Scientist: The target is a helix-hairpin-helix domain-containing protein from Rhizobium sp. P32RR-XVIII.

Target sequence: MPRSSQSSMKTGQKDNRDPPVTSYLPGWVARALAANGIRRLAEAASMSDADLLKLPGIGKASVKLIRSASRKSRREHRGQTSGTTT

Starting nanobody, numbered sequentially: QVQLVESGGGLVQPGGSLRLSCAASGSYFSLIDMGWYRQAPGKQRELVAHITSGGSTNYADSVKGRFTISRDNAKNTVYLQMNSLKPEDTAVYYCNEVPSDPVIPRSSYVSAFDSWGQGTQVTVSS

Predicted starting complex, target first:
């Protein structure tokens, strides 16, 4: 019997708790973060502005988008109704 | 996830007008710069019009005074009004995000994305 079906923690489980940068960021920001080894939104959001600005391809506009994305992600995971404002 | 649907293209005579529309998706649309790009056969895709999240606009020299970009953030939509069309404007037109960080050179903007809509063909012919 395959053990992989019983060990679900090894197959994409982190994606729900830690969305990828591509879910909430424009492609150019997400690609710049990925080129620097950062694939999860929470990882990017946990870095200071100074540390983010050291990454190639990441400037002040990207930092603002990362902070806005983190806020939106947290709201959506809490409520699942973030699209009801209109 | 990223969905970009361009429309409004067609065949027009020189001097004519067209209005392009771009329906975009993404939870961050109102926060980002948007642009219209075009690609003629055998040429690189180029940015021709740019509108910031705050509404400021910029244009390529070849279209300045003839094209007007606008946006409606409530509808996640970007428009391109094209007037005084020339045969040199013949291309497939695409909308997409425009990187706004100064650390990304404008010459790299076209190659910053892998995801594009199907585009809308504009043909200007007598």
């Amino acid at each position: 019997m395959p053990r992989s079906s019983q060990s679900s923690m090894k197959t994409g489980q982190k994606d729900n708790r830690d969305p990828p940068v591509t879910s909430y960021l424009p492609g150019w920001v997400a690609r710049a973060l990925a080129a620097n080894g950062i694939r999860r939104l929470a990882e990017a959001a946990s870095m200071s502005d100074a540390d983010l600005l050291k990454l190639p391809g990441i400037g002040k506009a990207s930092v603002k988008l990362i902070r806005s994305a983190s806020r939106k992600s947290r709201r959506e995971h809490r409520g699942q109704t973030s699209g009801t404002t209109t | 996830q990223v969905q970009l649907v361009e429309s409004g293209g067609g065949l027009v005579q020189p001097g004519g007008s067209l209005r392009l529309s771009c329906a975009a998706s993404g939870s961050y649309f109102s926060l980002i710069d948007m642009g219209w790009y075009r690609q003629a056969p055998g040429k690189q895709r180029e940015l021709v019009a740019h509108i910031t999240s705050g509404g400021s606009t910029n244009y390529a020299d070849s279209v300045k005074g003839r094209f007007t970009i606008s946006r409606d953030n409530a509808k996640n939509t970007v428009y391109l009004q094209m007037n005084s069309l020339k045969p040199e404007d013949t291309a497939v037109y695409y909308c997409n995000e425009v990187p706004s960080d100064p650390v990304i050179p404008r010459s790299s903007y076209v190659s910053a994305f892998d995801s594009w809509g199907q585009g809308t063909q504009v043909t200007v012919s007598s």

Colleague: All structures and outcomes here are computed predictions, untested by experiment.

Scientist: The first variant makes A112M and F113L in the binder's CDR3. A112's backbone hydrogen-bonds to target R31, and F113 rests against target W28. What happens?

Colleague: It is predicted to bind more tightly and becomes the reference. M112 keeps the backbone bond, while L113 only grazes W28 and R31. These contacts don't explain the gain, but an aromatic ring at 113 seems dispensable.

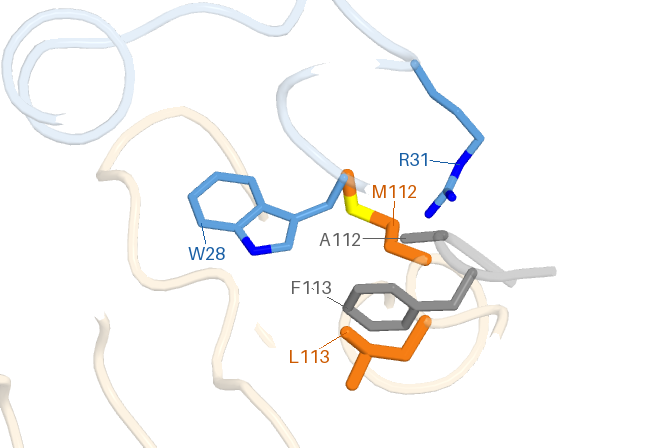
A112M and F113L by target W28 and R31, with old side chains gray, new ones orange and target residues blue. Here and below, any dashes link polar atoms that lie close in one sampled model; some don't hold up in repeat predictions, and the text doesn't count them.

Scientist: What about V110P with M112L? V110 has no steady target contact, and M112 has that bond to R31.

Colleague: Predicted binding is much weaker, with no reliable pose. Proline restricts the backbone and might distort CDR3, but leucine could also be responsible.

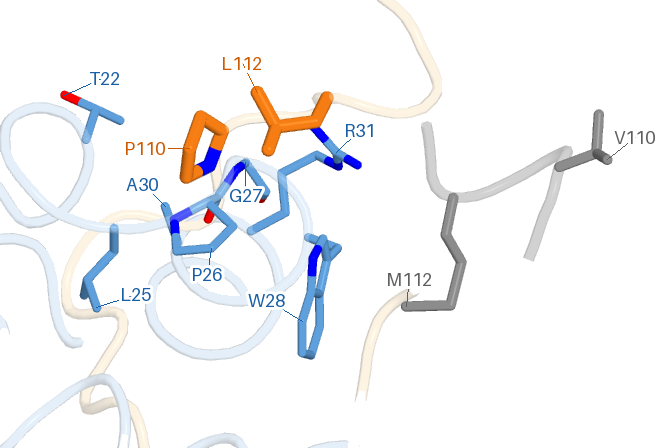
M112L and V110P on the reference pose, near target W28 and R31.

Scientist: And V103T alone? This CDR3 valine lies against the target's G57, I58 and G59 loop.

Colleague: That is predicted to bind much more weakly. Threonine hardly reaches G57 and I58. It has valine's shape with a hydroxyl replacing a methyl, so nonpolar contact probably matters here.

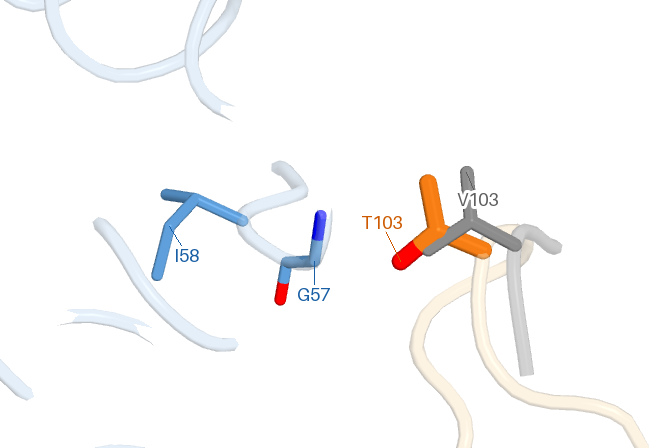
V103T by target G57 and I58, with the old binder laid onto the new pose.

Scientist: Next come P102G, M112A and L113F. P102 brushes target A61, M112 bonds to R31, and L113 grazes W28 and R31.

Colleague: The variant is predicted to bind much more weakly and has no dependable pose. It amounts to the starting design plus P102G, and that design does have a defined interface, so glycine may leave the loop too flexible.

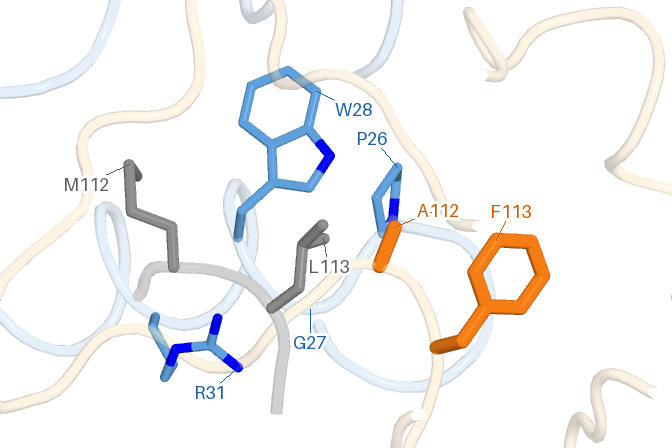
M112A and L113F on the reference pose, near target W28 and R31.

Scientist: How about L31V in CDR1 with V103H? The binder's L31 contacts target S68, and V103 covers G57 through G59.

Colleague: Together they are predicted to bind more weakly. V31 meets target L65 instead. H103 contacts G57 and I58 and hydrogen-bonds to G57's backbone. That bond may explain why the loss is smaller than with threonine, though L31V clouds the comparison.

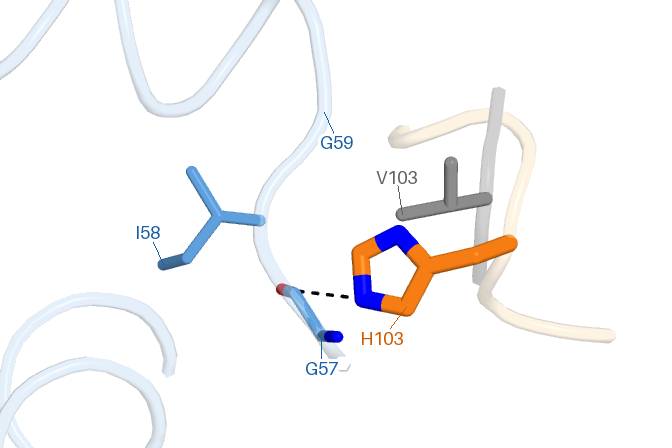
V103H beside target G57, I58 and G59.

Scientist: Now take S27Y, Y28V and E97V. In CDR1, S27 skims target S23, Y24 and K72, and Y28 lies on Y24, L25 and P26. In CDR3, E97 hydrogen-bonds to W28.

Colleague: Much weaker binding is predicted, without a trustworthy pose. Valine can neither cover as much surface as tyrosine nor make glutamate's side-chain bonds, but the three effects can't be separated.

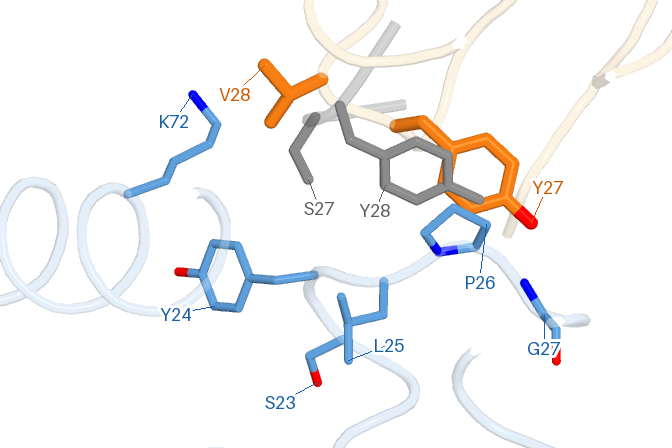
Y28V and S27Y on the reference pose, near target S23 through G27 and K72.

Scientist: What of S27G with I104L? S27 has those faint contacts, and I104 in CDR3 leans on target W28.

Colleague: This pair is predicted to bind more weakly. The binder's G27 just brushes K72, while L104 keeps W28 and adds G57. The contacts offer no clear reason; a looser CDR1 or leucine's different branching might contribute.

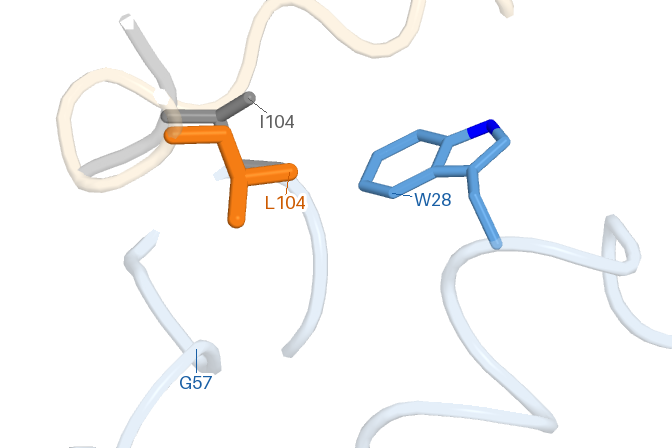
I104L beside target W28 and G57.

Scientist: Consider S100I, D101S and D114W, all in CDR3. S100 grazes target W28 and A61. D101 contacts W28, G59 and A61, and hydrogen-bonds to S62 and the backbones of G59, A61 and S62. D114 forms a salt bridge with R31.

Colleague: The prediction is much weaker binding, with no convincing pose. D101 sits at the start of a target helix, where exposed backbone NH groups suit a carboxylate. Losing that could be costly, though either other mutation might be too.

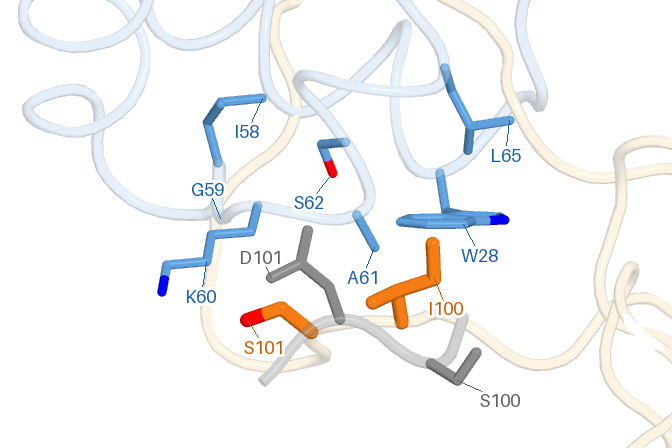
D101S and S100I on the reference pose, near target W28 and I58 through S62.

Scientist: And D114S by itself, replacing the aspartate paired with target R31?

Colleague: It is predicted to bind more tightly, making it the new reference. S114 scarcely touches R31. Binder E97 loses its W28 hydrogen bond but gains one to target G27's backbone and settles against P26 and W28, while binder L31 leaves S68. An exposed salt bridge can be worth little, and releasing this one may let the loop seat better.

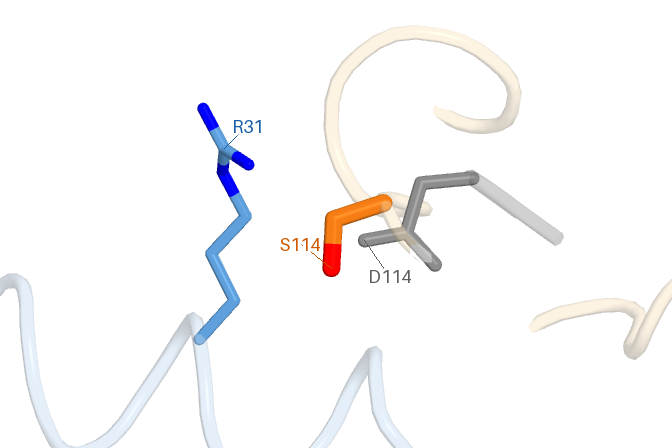
D114S beside target R31.

Scientist: What does S100I do alone? The serine still only skims target W28 and A61.

Colleague: It is predicted to bind much more weakly, and the pose is uncertain. A bulky, branched residue may crowd the loop beside D101. This mutation could also account for the earlier triple's loss, so that variant doesn't establish D101's importance.

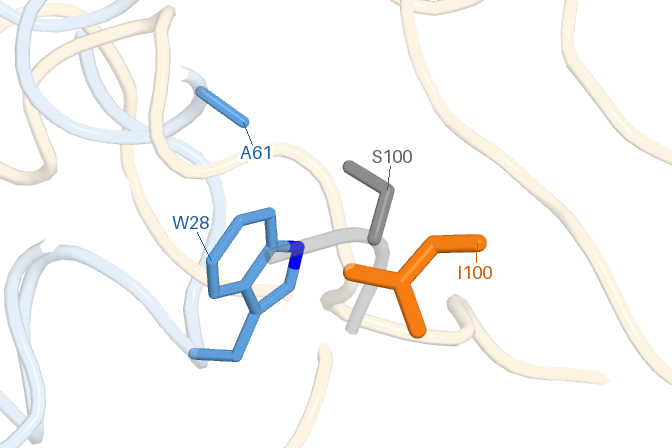
S100I on the reference pose, near target W28 and A61.

Scientist: Then L113P, where the binder's leucine makes only glancing contact with target W28?

Colleague: Tighter binding is predicted, and the mutation is carried forward. P113 hydrogen-bonds to R31 through its backbone. Binder S27 gains contact with K72, I104 reaches G57, and D101 adds a bond to K60's backbone, although V103 loses G59. A compact residue may let the main chain approach R31.

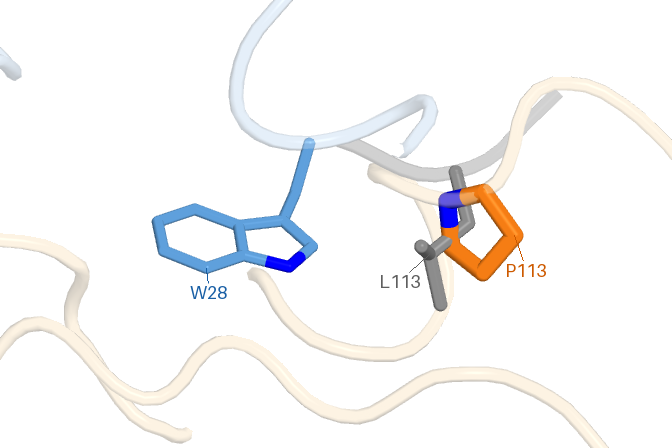
L113P beside target W28.

Scientist: Next are E97Q, V98Y and S111R in CDR3. E97 contacts target P26 and W28 and bonds to the backbones of G27 and W28. V98 brushes W28, and S111's backbone bonds to R31.

Colleague: That variant is predicted to bind much more weakly, with no settled pose. Glutamine lacks the charge that may strengthen E97's bonds, and tyrosine adds bulk next door, but no mutation is isolated.

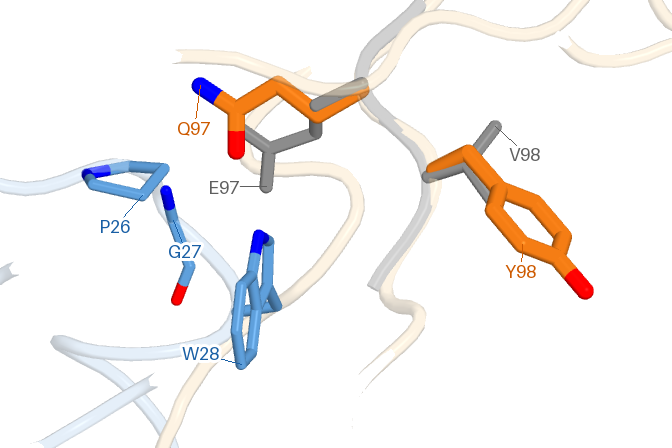
E97Q and V98Y on the reference pose, near target P26, G27 and W28.

Scientist: How does M112I fare? The methionine now lies against target W28 and R31, besides making its backbone bond to R31.

Colleague: Predicted binding is much weaker. I112 retains the bond and the W28 contact but no longer packs against R31. Binder P113 loses its R31 bond and S27 loses K72, although V103 regains G59. Branching close to the backbone probably fits worse than methionine's long, flexible chain.

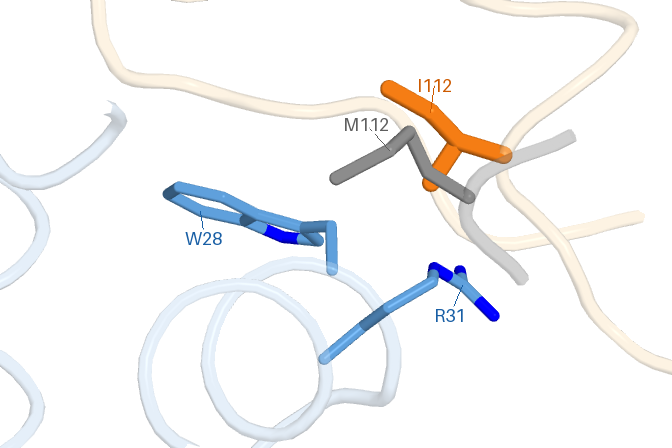
M112I beside target W28 and R31.

Scientist: And S100Y with S111V? Binder S100 grazes W28 and A61, and S111 bonds to R31 through its backbone.

Colleague: They are predicted to bind much more weakly, and no reliable pose emerges. As with isoleucine, bulk at 100 is a plausible cause, though valine may contribute.

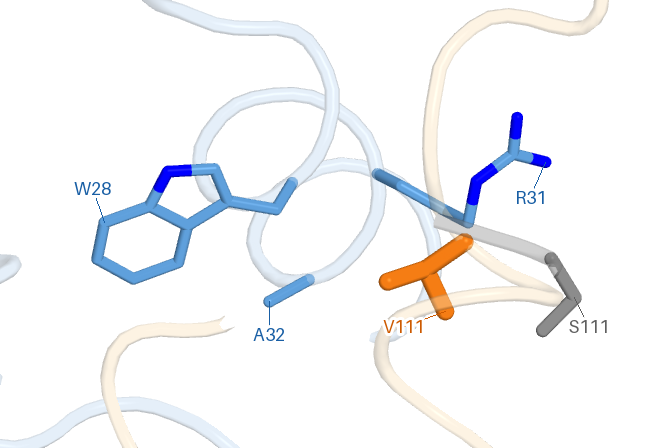
S111V on the reference pose, near target W28, R31 and A32.

Scientist: What about S107P, M112A and P113F in CDR3? S107 has no consistent target contact, M112 rests on W28 and R31, and both M112 and P113 make backbone bonds to R31.

Colleague: This is predicted to bind much more weakly, with its placement unresolved. It undoes mutations from two earlier gains, and the new proline might also bend the loop unfavorably.

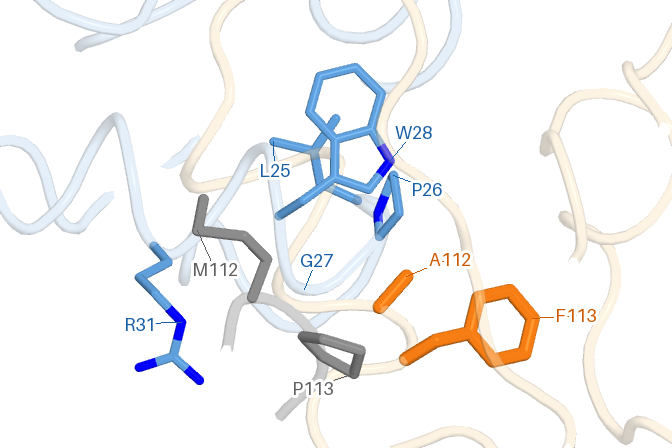
M112A and P113F on the reference pose, near target L25 through W28 and R31.

Scientist: Now Y28M, S111R and P113A. Binder Y28 contacts target Y24, L25 and P26 and hydrogen-bonds to L25's backbone. S111 and P113 each make a backbone bond to R31.

Colleague: The combination is predicted to bind more tightly and becomes the reference. M28 keeps Y24 and reaches the helix at S68 and A69. R111 hardly touches R31, A113 preserves its bond, and M112 gains a backbone-to-backbone bond with W28. Methionine may suit that helical surface, but the credit can't be divided. Evidently 113 needn't be proline, and S111R can be tolerated.

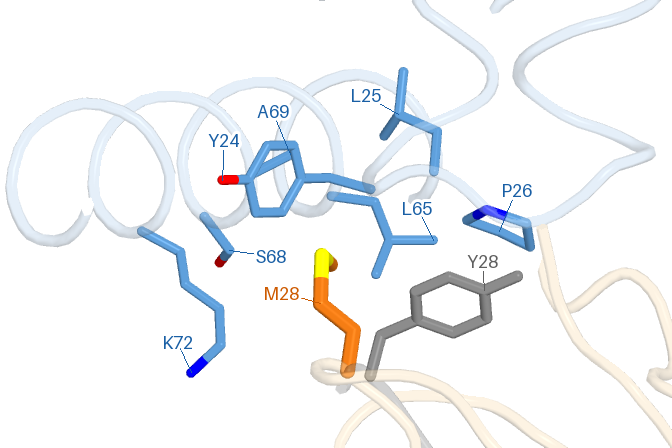
Y28M among target Y24, L25, P26, L65, S68, A69 and K72.

Scientist: What happens with P99A? That CDR3 proline sits against target W28.

Colleague: It is predicted to bind much more weakly, without a credible pose. Proline rings stack well on tryptophan and stiffen loops, and alanine probably sacrifices both benefits.

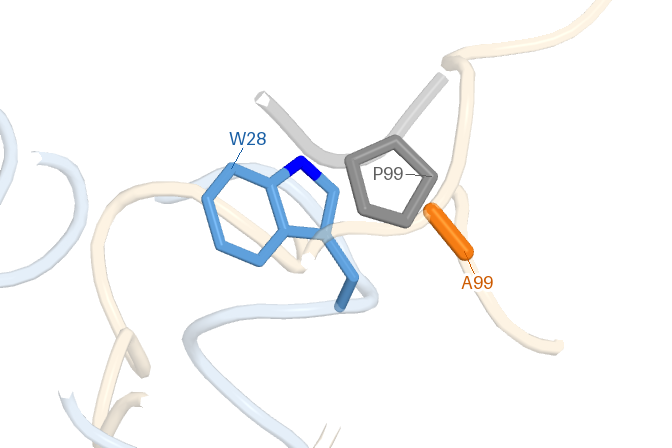
P99A on the reference pose, near target W28.

Scientist: And E97W? The binder's glutamate contacts P26 and W28 and bonds to the backbones of G27 and W28.

Colleague: Much weaker binding is predicted, again with no dependable pose. Tryptophan is bulky and can't accept those hydrogen bonds. Variants carrying valine or glutamine here also lose ground, consistent with a preference for the carboxylate.

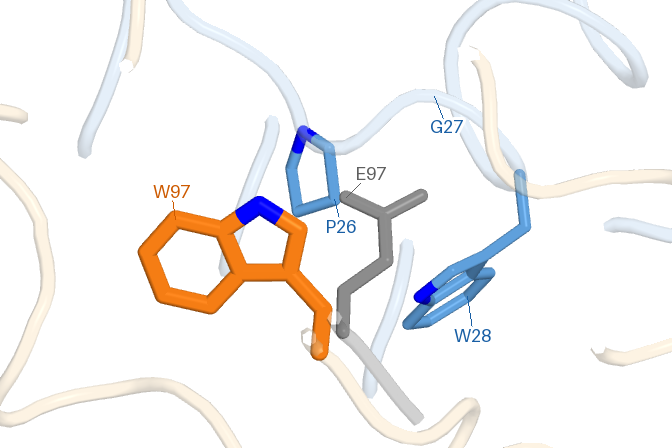
E97W near target P26, G27 and W28.

Scientist: So which design is best overall?

Colleague: The one carrying Y28M, S111R, A112M, F113A and D114S. It is predicted to bind much more tightly than the start, with a confidently modelled interface.

Its sequence: QVQLVESGGGLVQPGGSLRLSCAASGSMFSLIDMGWYRQAPGKQRELVAHITSGGSTNYADSVKGRFTISRDNAKNTVYLQMNSLKPEDTAVYYCNEVPSDPVIPRSSYVRMASSWGQGTQVTVSS

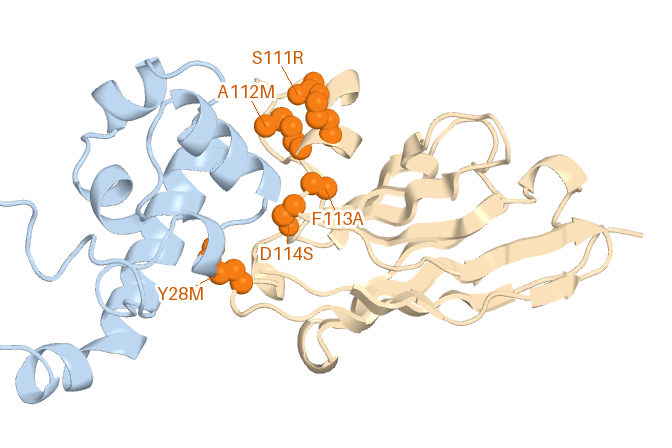
The final complex, with the target pale blue, the binder pale orange and side chains differing from the start as orange spheres.

Scientist: What does this target want from a binder?

Colleague: The predictions favor surrounding target W28 with the binder's nonpolar P99, I104 and M112, with V103 covering the G57 to G59 loop. They favor carboxylates facing the target's backbone: E97 at G27 and W28, and D101 at G59 through S62, though D101 is never changed alone. Target R31 seems better met by the backbone of unbranched M112 and a compact residue at 113 than by a salt bridge from 114.

In the best design's CDR1, S27 meets target K72, M28 covers Y24, S68 and A69, and I32 contacts P26 and L65. The predictions argue against bulk at binder positions 97 and 100, alanine at 99, threonine at 103 and isoleucine at 112. Less firmly, they discourage glycine at 102 and proline at 107 or 110.